The target is coenzyme PQQ synthesis protein D (PqqD) from Bacillaceae.

Target sequence: METYIRQADLEAIEMEGSWVILNPNDYTVTKLNALGSVCWELLTKEQSVQSLTEQIQKDFEVSSEIVQNDITQFLGELMDAGLITK

Starting nanobody, numbered sequentially along the chain: QVQLQESGGGLVQPGGSLRLSCTASESISSLYAGGWYRQISGKERELVARIVVESGPTDYSDSVKGRFTITRDNTKNTVYLQMNSLKRGDTAVYYCNAEKRYKFYSVDIWGQGTQVTVSS

Here is the predicted structure of the unmutated complex.
Amino acid sequence: METYIRQADLEAIEMEGSWVILNPNDYTVTKLNALGSVCWELLTKEQSVQSLTEQIQKDFEVSSEIVQNDITQFLGELMDAGLITK
Amino acid sequence: QVQLQESGGGLVQPGGSLRLSCTASESISSLYAGGWYRQISGKERELVARIVVESGPTDYSDSVKGRFTITRDNTKNTVYLQMNSLKRGDTAVYYCNAEKRYKFYSVDIWGQGTQVTVSS
């Protein structure tokens, strides 16, 4: 089971329950929505797709398969951006 | 990642016109919005004009309404800012912005900026 964790020493700012992550090297600003912010806060410790899915399902009424696919894609995008690691 | 290339900046006299172009490295149909911001020396970056790509709504700062027009050309992957009746107060670095939205987040992507100078 693969686990993921936030990269250390990122420039991240929490604003009104939403997270904003600055990446000056590629001139982008990532603004997490409510779902993304829950995942981001959990990723201070190692998390799997399954553990993130379970927490999102506690907070929202969505099917497990849809949430797993969406989280898998999201984690891939964060990895590609250098924001999380395995 | 989408890259943005700006062009069209320069020196112009008051009352003149310029057209800024911002070309994206990918189809702009994949963007939620495109826009232009500017930074007047000594001030923070501010919105000038924004267009929601799919549906077309535009938004302008009060200082440019009626003088500036934002448009898009999906076939050229380009967002334009037509600037008419330019004033000395329009002197700034103009930045192109693109917004992509995803299920869990959105990303703002910025160009490097192009200088517009209004001076006689």

All structures here are models, and every effect on binding is a computed estimate that no experiment has checked.

The first design makes the replacement V107P in the nanobody's CDR3, where the valine rests against T28 on a target strand. The change is predicted to be very harmful, and the starting sequence remains the working design. The variant has no reliable modeled pose. The flanking binder residues, S106 and D108, form backbone hydrogen bonds with the target's K31 and V29, so a proline between them probably distorts a stretch that needs to lie like a strand.

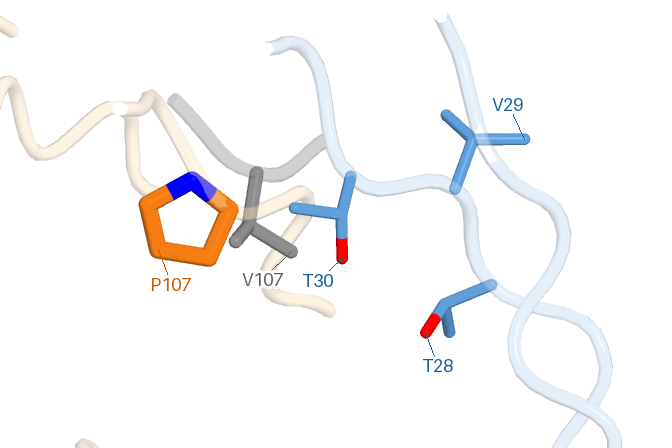
V107P near target T28, V29 and T30, with the old side chain in gray, the new one in orange and the target in blue. Each close-up shows one of several predicted models, with close polar atoms joined by dashes; a bond that most other predictions lack is treated as absent in the text.

Next comes K103Q+Y105W+S106I, also in CDR3. K103 touches target D70 and makes a backbone hydrogen bond to N33. Y105 lies against the target's T30, L32 and F74 and hydrogen bonds to E77, while S106 pairs with the backbone of target K31. This design is predicted to bind more weakly and is set aside. Its placement on the target is uncertain. Tryptophan may be too bulky for the tyrosine's site, and glutamine gives up a positive charge near D70, but the effects cannot be separated.

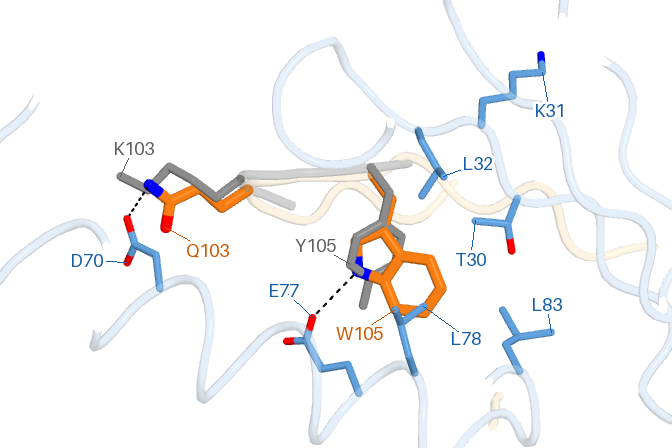
Y105W and K103Q with target T30, L32, D70 and E77.

Y102P replaces a CDR3 tyrosine that only grazes the target's N33 and E77. It is predicted to diminish binding, so the tyrosine stays. No convincing complex emerges. With so little contact to lose, the likelier cause is that proline restricts the backbone just ahead of the binder residues that meet the target.

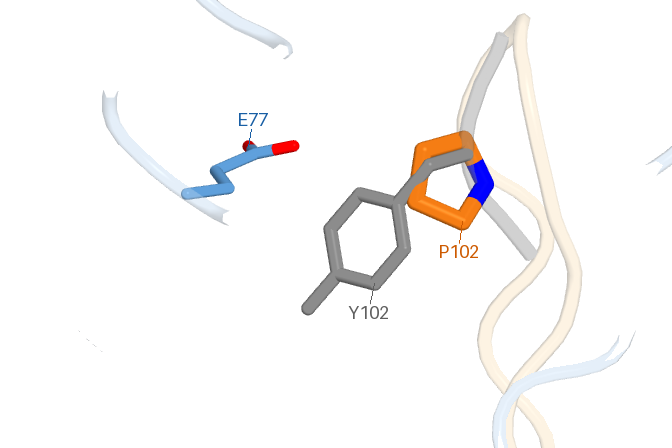
Y102P beside target E77.

Y102W+F104P+S106N changes the same tyrosine, the serine paired with target K31, and F104. The phenylalanine sits among the target's L35, G36, C39, D70, I71 and F74, and its backbone hydrogen bonds to that of N33. The combination is predicted to bind much more weakly and is dropped. The model cannot settle on a pose. F104P is a plausible suspect, since proline has neither an aromatic ring nor a backbone NH to donate, though it is not tested alone.

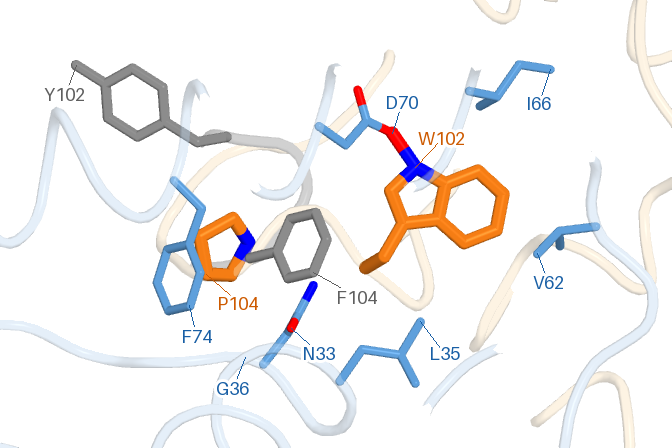
F104P and Y102W with target N33, L35, G36, D70 and F74.

S106D alters only the serine whose backbone pairs with target K31. It is predicted to be helpful and becomes part of the working design. The aspartate keeps the backbone bond, while binder F104 loses its contact with target C39. A negative charge near the target lysine may be favorable, but no salt bridge appears, so the contacts do not establish the reason.

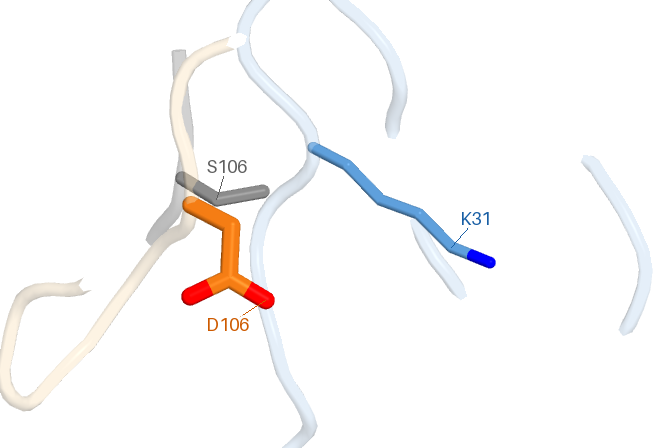
S106D next to target K31.

V107I adds a carbon to the valine lying on target T28. This is predicted to be harmful, and the working design keeps valine. The isoleucine reaches target T30 as well as T28, so the contacts do not account for the loss. Touching more of the target need not mean a better fit.

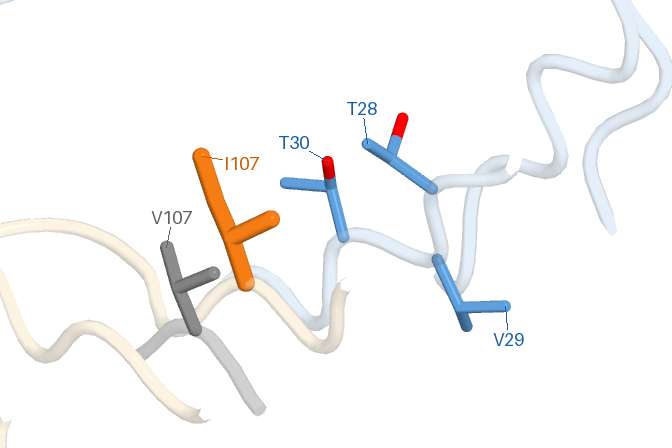
V107I with target T28, V29 and T30.

F104R+D106S+V107I swaps the phenylalanine lodged against the target's helices for arginine, restores serine opposite target K31 and lengthens the valine on target T28. The design is predicted to diminish binding and is not kept. R104 holds the backbone bond, forms a salt bridge with target D70 and touches N33 and F74, but leaves L35, G36 and I71. Binder K103 also loses contact with D70. Since D106S undoes a predicted gain and V107I is unfavorable alone, the arginine cannot be singled out.

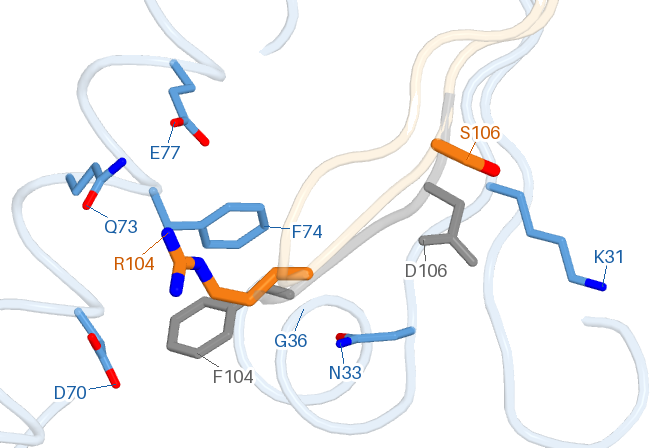
F104R and D106S with target K31, N33, D70 and F74.

F104Y+D106S+V107I makes the same replacements at 106 and 107, but adds just a hydroxyl to the ring that sits by target L35, D70 and F74. It is predicted to bind more weakly than the working design, which stands. Y104 retains the backbone bond, hydrogen bonds to target D70 and lies against N33, L35 and F74, though no longer G36 or I71. The accompanying replacements could explain the decline, leaving the value of tyrosine open.

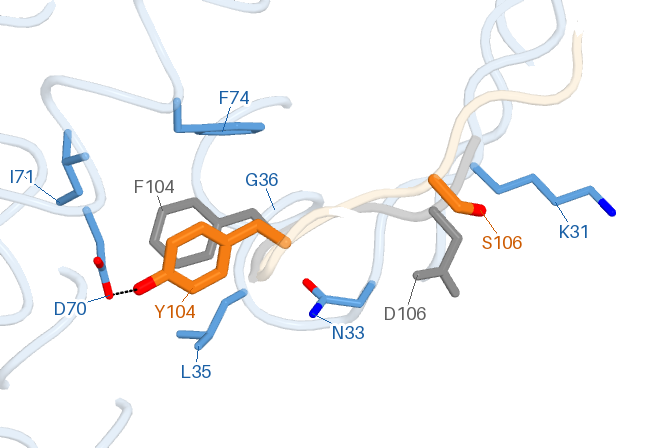
F104Y and D106S with target K31, N33, L35, D70 and F74.

In Y102A+F104H+D108T, the binder gives up a tyrosine that now leans on target E77, the phenylalanine between the target's helices, and an aspartate whose backbone pairs with target V29. This is predicted to boost binding greatly, and all three replacements enter the working design. A102 makes no lasting contact, and T108 preserves the bond to V29. H104 keeps the backbone pairing, adds hydrogen bonds to target N33 and D70, and still touches L35 and F74. Binder K103 now forms a salt bridge with D70. Histidine plausibly suits this partly polar site by combining a compact ring with hydrogen-bonding nitrogens, although the gain belongs to the set as a whole.

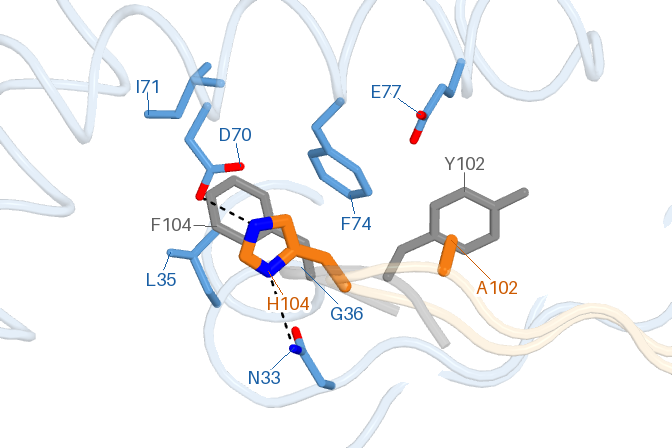
F104H and Y102A with target N33, L35, D70, F74 and E77.

K103L+V107L+I109P replaces the lysine bridged to target D70, the valine now touching target T28 and T30, and a CDR3 isoleucine that also rests on T28. The result is predicted to be very harmful and is discarded. No dependable pose is found. Leucine cannot make the salt bridge, and proline may disturb the backbone between binder T108 and W110, which pair with the target's V29 and Y27. Either could contribute.

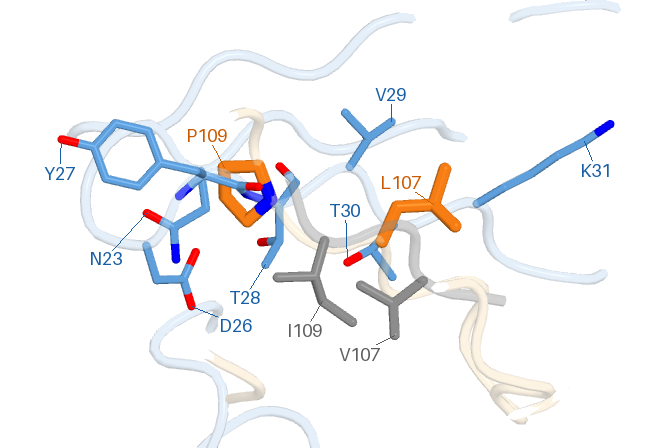
V107L and I109P, overlaid on the working design's pose, with target Y27, T28, V29 and T30.

K103S changes only the lysine, with its salt bridge to target D70 and its backbone bond to target N33. The design is predicted to bind more weakly, so lysine is retained. Serine preserves the backbone bond but no longer reaches D70, and a hydrogen bond from binder Q1 to target D26 also disappears. The comparison suggests that a long, positively charged side chain is useful here.

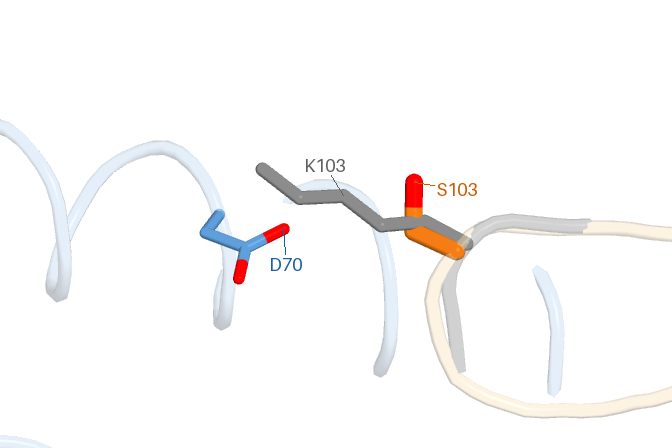
K103S near target D70.

K103L+Y105N+D106Y replaces that lysine again, along with the tyrosine spanning target T30, L32, F74 and E77 and the aspartate opposite target K31. It is predicted to diminish binding sharply, and the working design is unchanged. The backbone bonds at 103 and 106 survive, but L103 has no contact with target D70, and N105 touches only F74. The bond from binder Q1 to target D26 is lost too. Intact backbone pairing apparently cannot compensate for removing these charges and leaving a largely nonpolar patch uncovered.

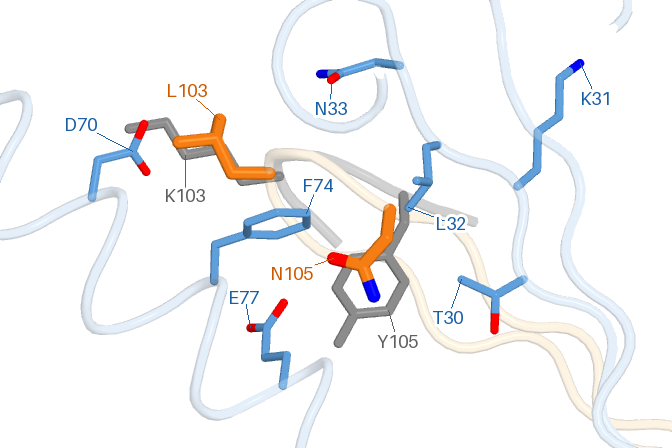
Y105N and K103L with target T30, L32, D70, F74 and E77.

A102Y+Y105M+T108D restores the starting residues at 102, where alanine has no steady partner, and at 108, which pairs with target V29. It also replaces the tyrosine that covers target T30, L32 and F74 and hydrogen bonds to E77. This design is predicted to bind more tightly and takes over as the working design. Y102 touches target E77 again, and D108 keeps the backbone bond. M105 covers the tyrosine's old site and reaches target L78, without the hydrogen bond to E77. Binder Q1 loses its bond to target D26. Flexible, nonpolar methionine may fit this patch better than a rigid ring, though the reversions could share the credit. The result also suggests that Y102A and D108T were not essential to the earlier gain.

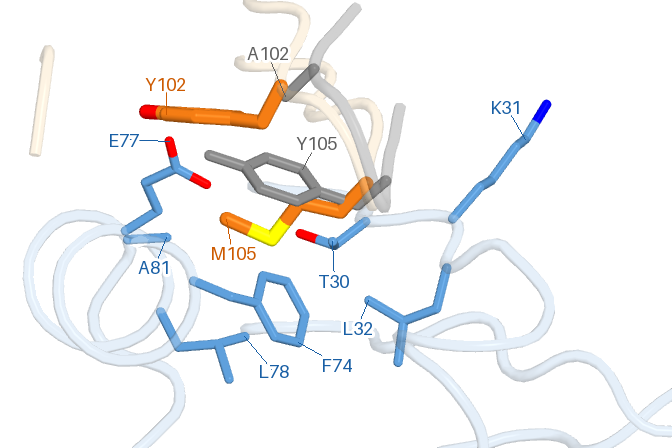
Y105M and A102Y with target T30, L32, F74, E77 and L78.

S30A+V53N+V107I changes binder S30 in CDR1 and V53 in CDR2, neither in steady contact with the target, together with the valine on target T28 and T30. The set is predicted to be harmless but brings no real gain, and it is not adopted. A30 and N53 stay clear of the target, and I107 touches the same threonines as valine. The earlier cost of V107I may depend on the surrounding sequence or be offset by the other replacements.

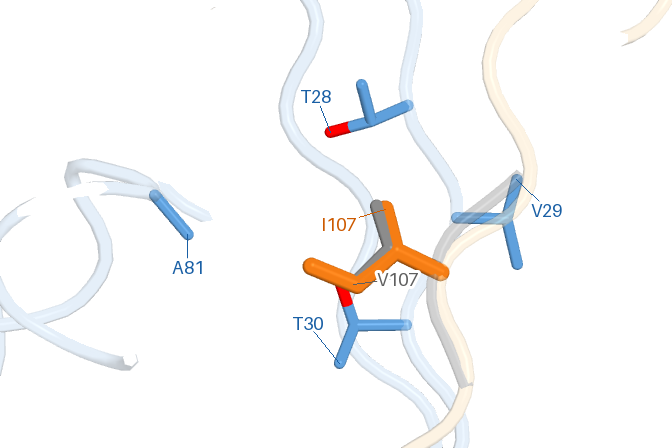
V107I with target T28, V29, T30 and A81.

H104I+M105W+D106N replaces the histidine bonded to target N33 and D70, the methionine against target L32, F74 and L78, and the aspartate paired with target K31. It is predicted to bind far more weakly and is not carried forward. The variant cannot be placed with confidence. Isoleucine lacks histidine's hydrogen-bonding groups, asparagine removes a charge, and tryptophan may crowd the methionine's site, but their shares of the loss are unknown.

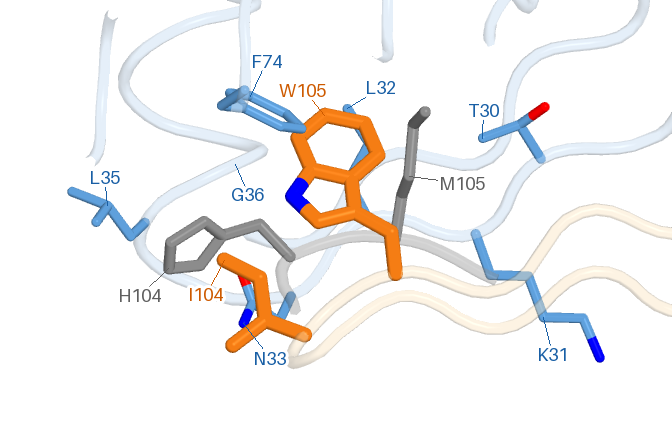
M105W and H104I, overlaid on the working design's pose, with target T30, L32, N33, L35 and F74.

I109V shortens the isoleucine that rests on target T28. It is predicted to leave binding essentially unchanged, and the working design keeps isoleucine. Valine still touches T28, suggesting that the extra carbon contributes little.

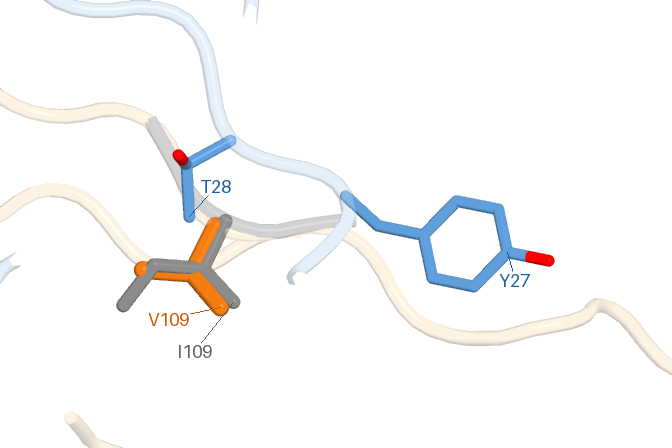
I109V with target Y27 and T28.

The best design overall is the one produced by A102Y+Y105M+T108D. It differs from the start by F104H+Y105M+S106D, has a confidently modeled interface, and is predicted to bind much more tightly.

Final sequence: QVQLQESGGGLVQPGGSLRLSCTASESISSLYAGGWYRQISGKERELVARIVVESGPTDYSDSVKGRFTITRDNTKNTVYLQMNSLKRGDTAVYYCNAEKRYKHMDVDIWGQGTQVTVSS

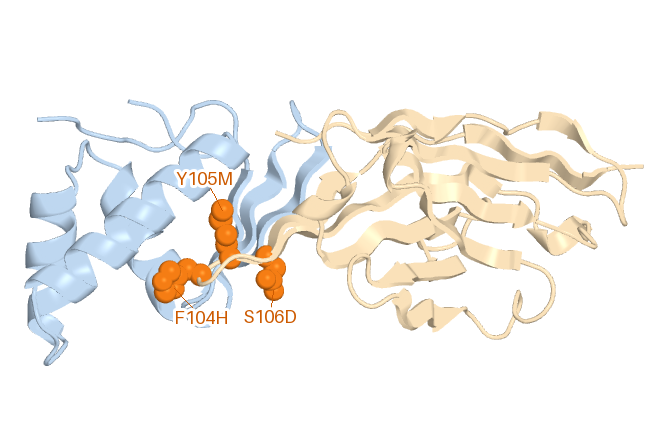
The whole final complex, with the target in pale blue, the binder in pale orange and the side chains that differ from the start as orange spheres.

Against PqqD, the predictions favor a CDR3 that runs alongside the target's strand, with backbone hydrogen bonds from binder residues 103 and 104 to target N33, 106 to K31, 108 to V29 and framework residue 110 to Y27. On that scaffold, they favor lysine at 103 to pair with target D70, and aspartate at 106 near target K31. The best design also has a compact polar ring at 104, between target N33, D70, L35 and F74, and a flexible hydrophobic side chain at 105, over target L32, F74 and L78, although neither was tested alone. Valine is sufficient at 107, and either valine or isoleucine suits 109.

The predictions argue against proline in this stretch, removing the charge at 103 and enlarging 107. Tryptophan and asparagine at 105 appear only in combinations predicted to weaken binding, so both call for caution.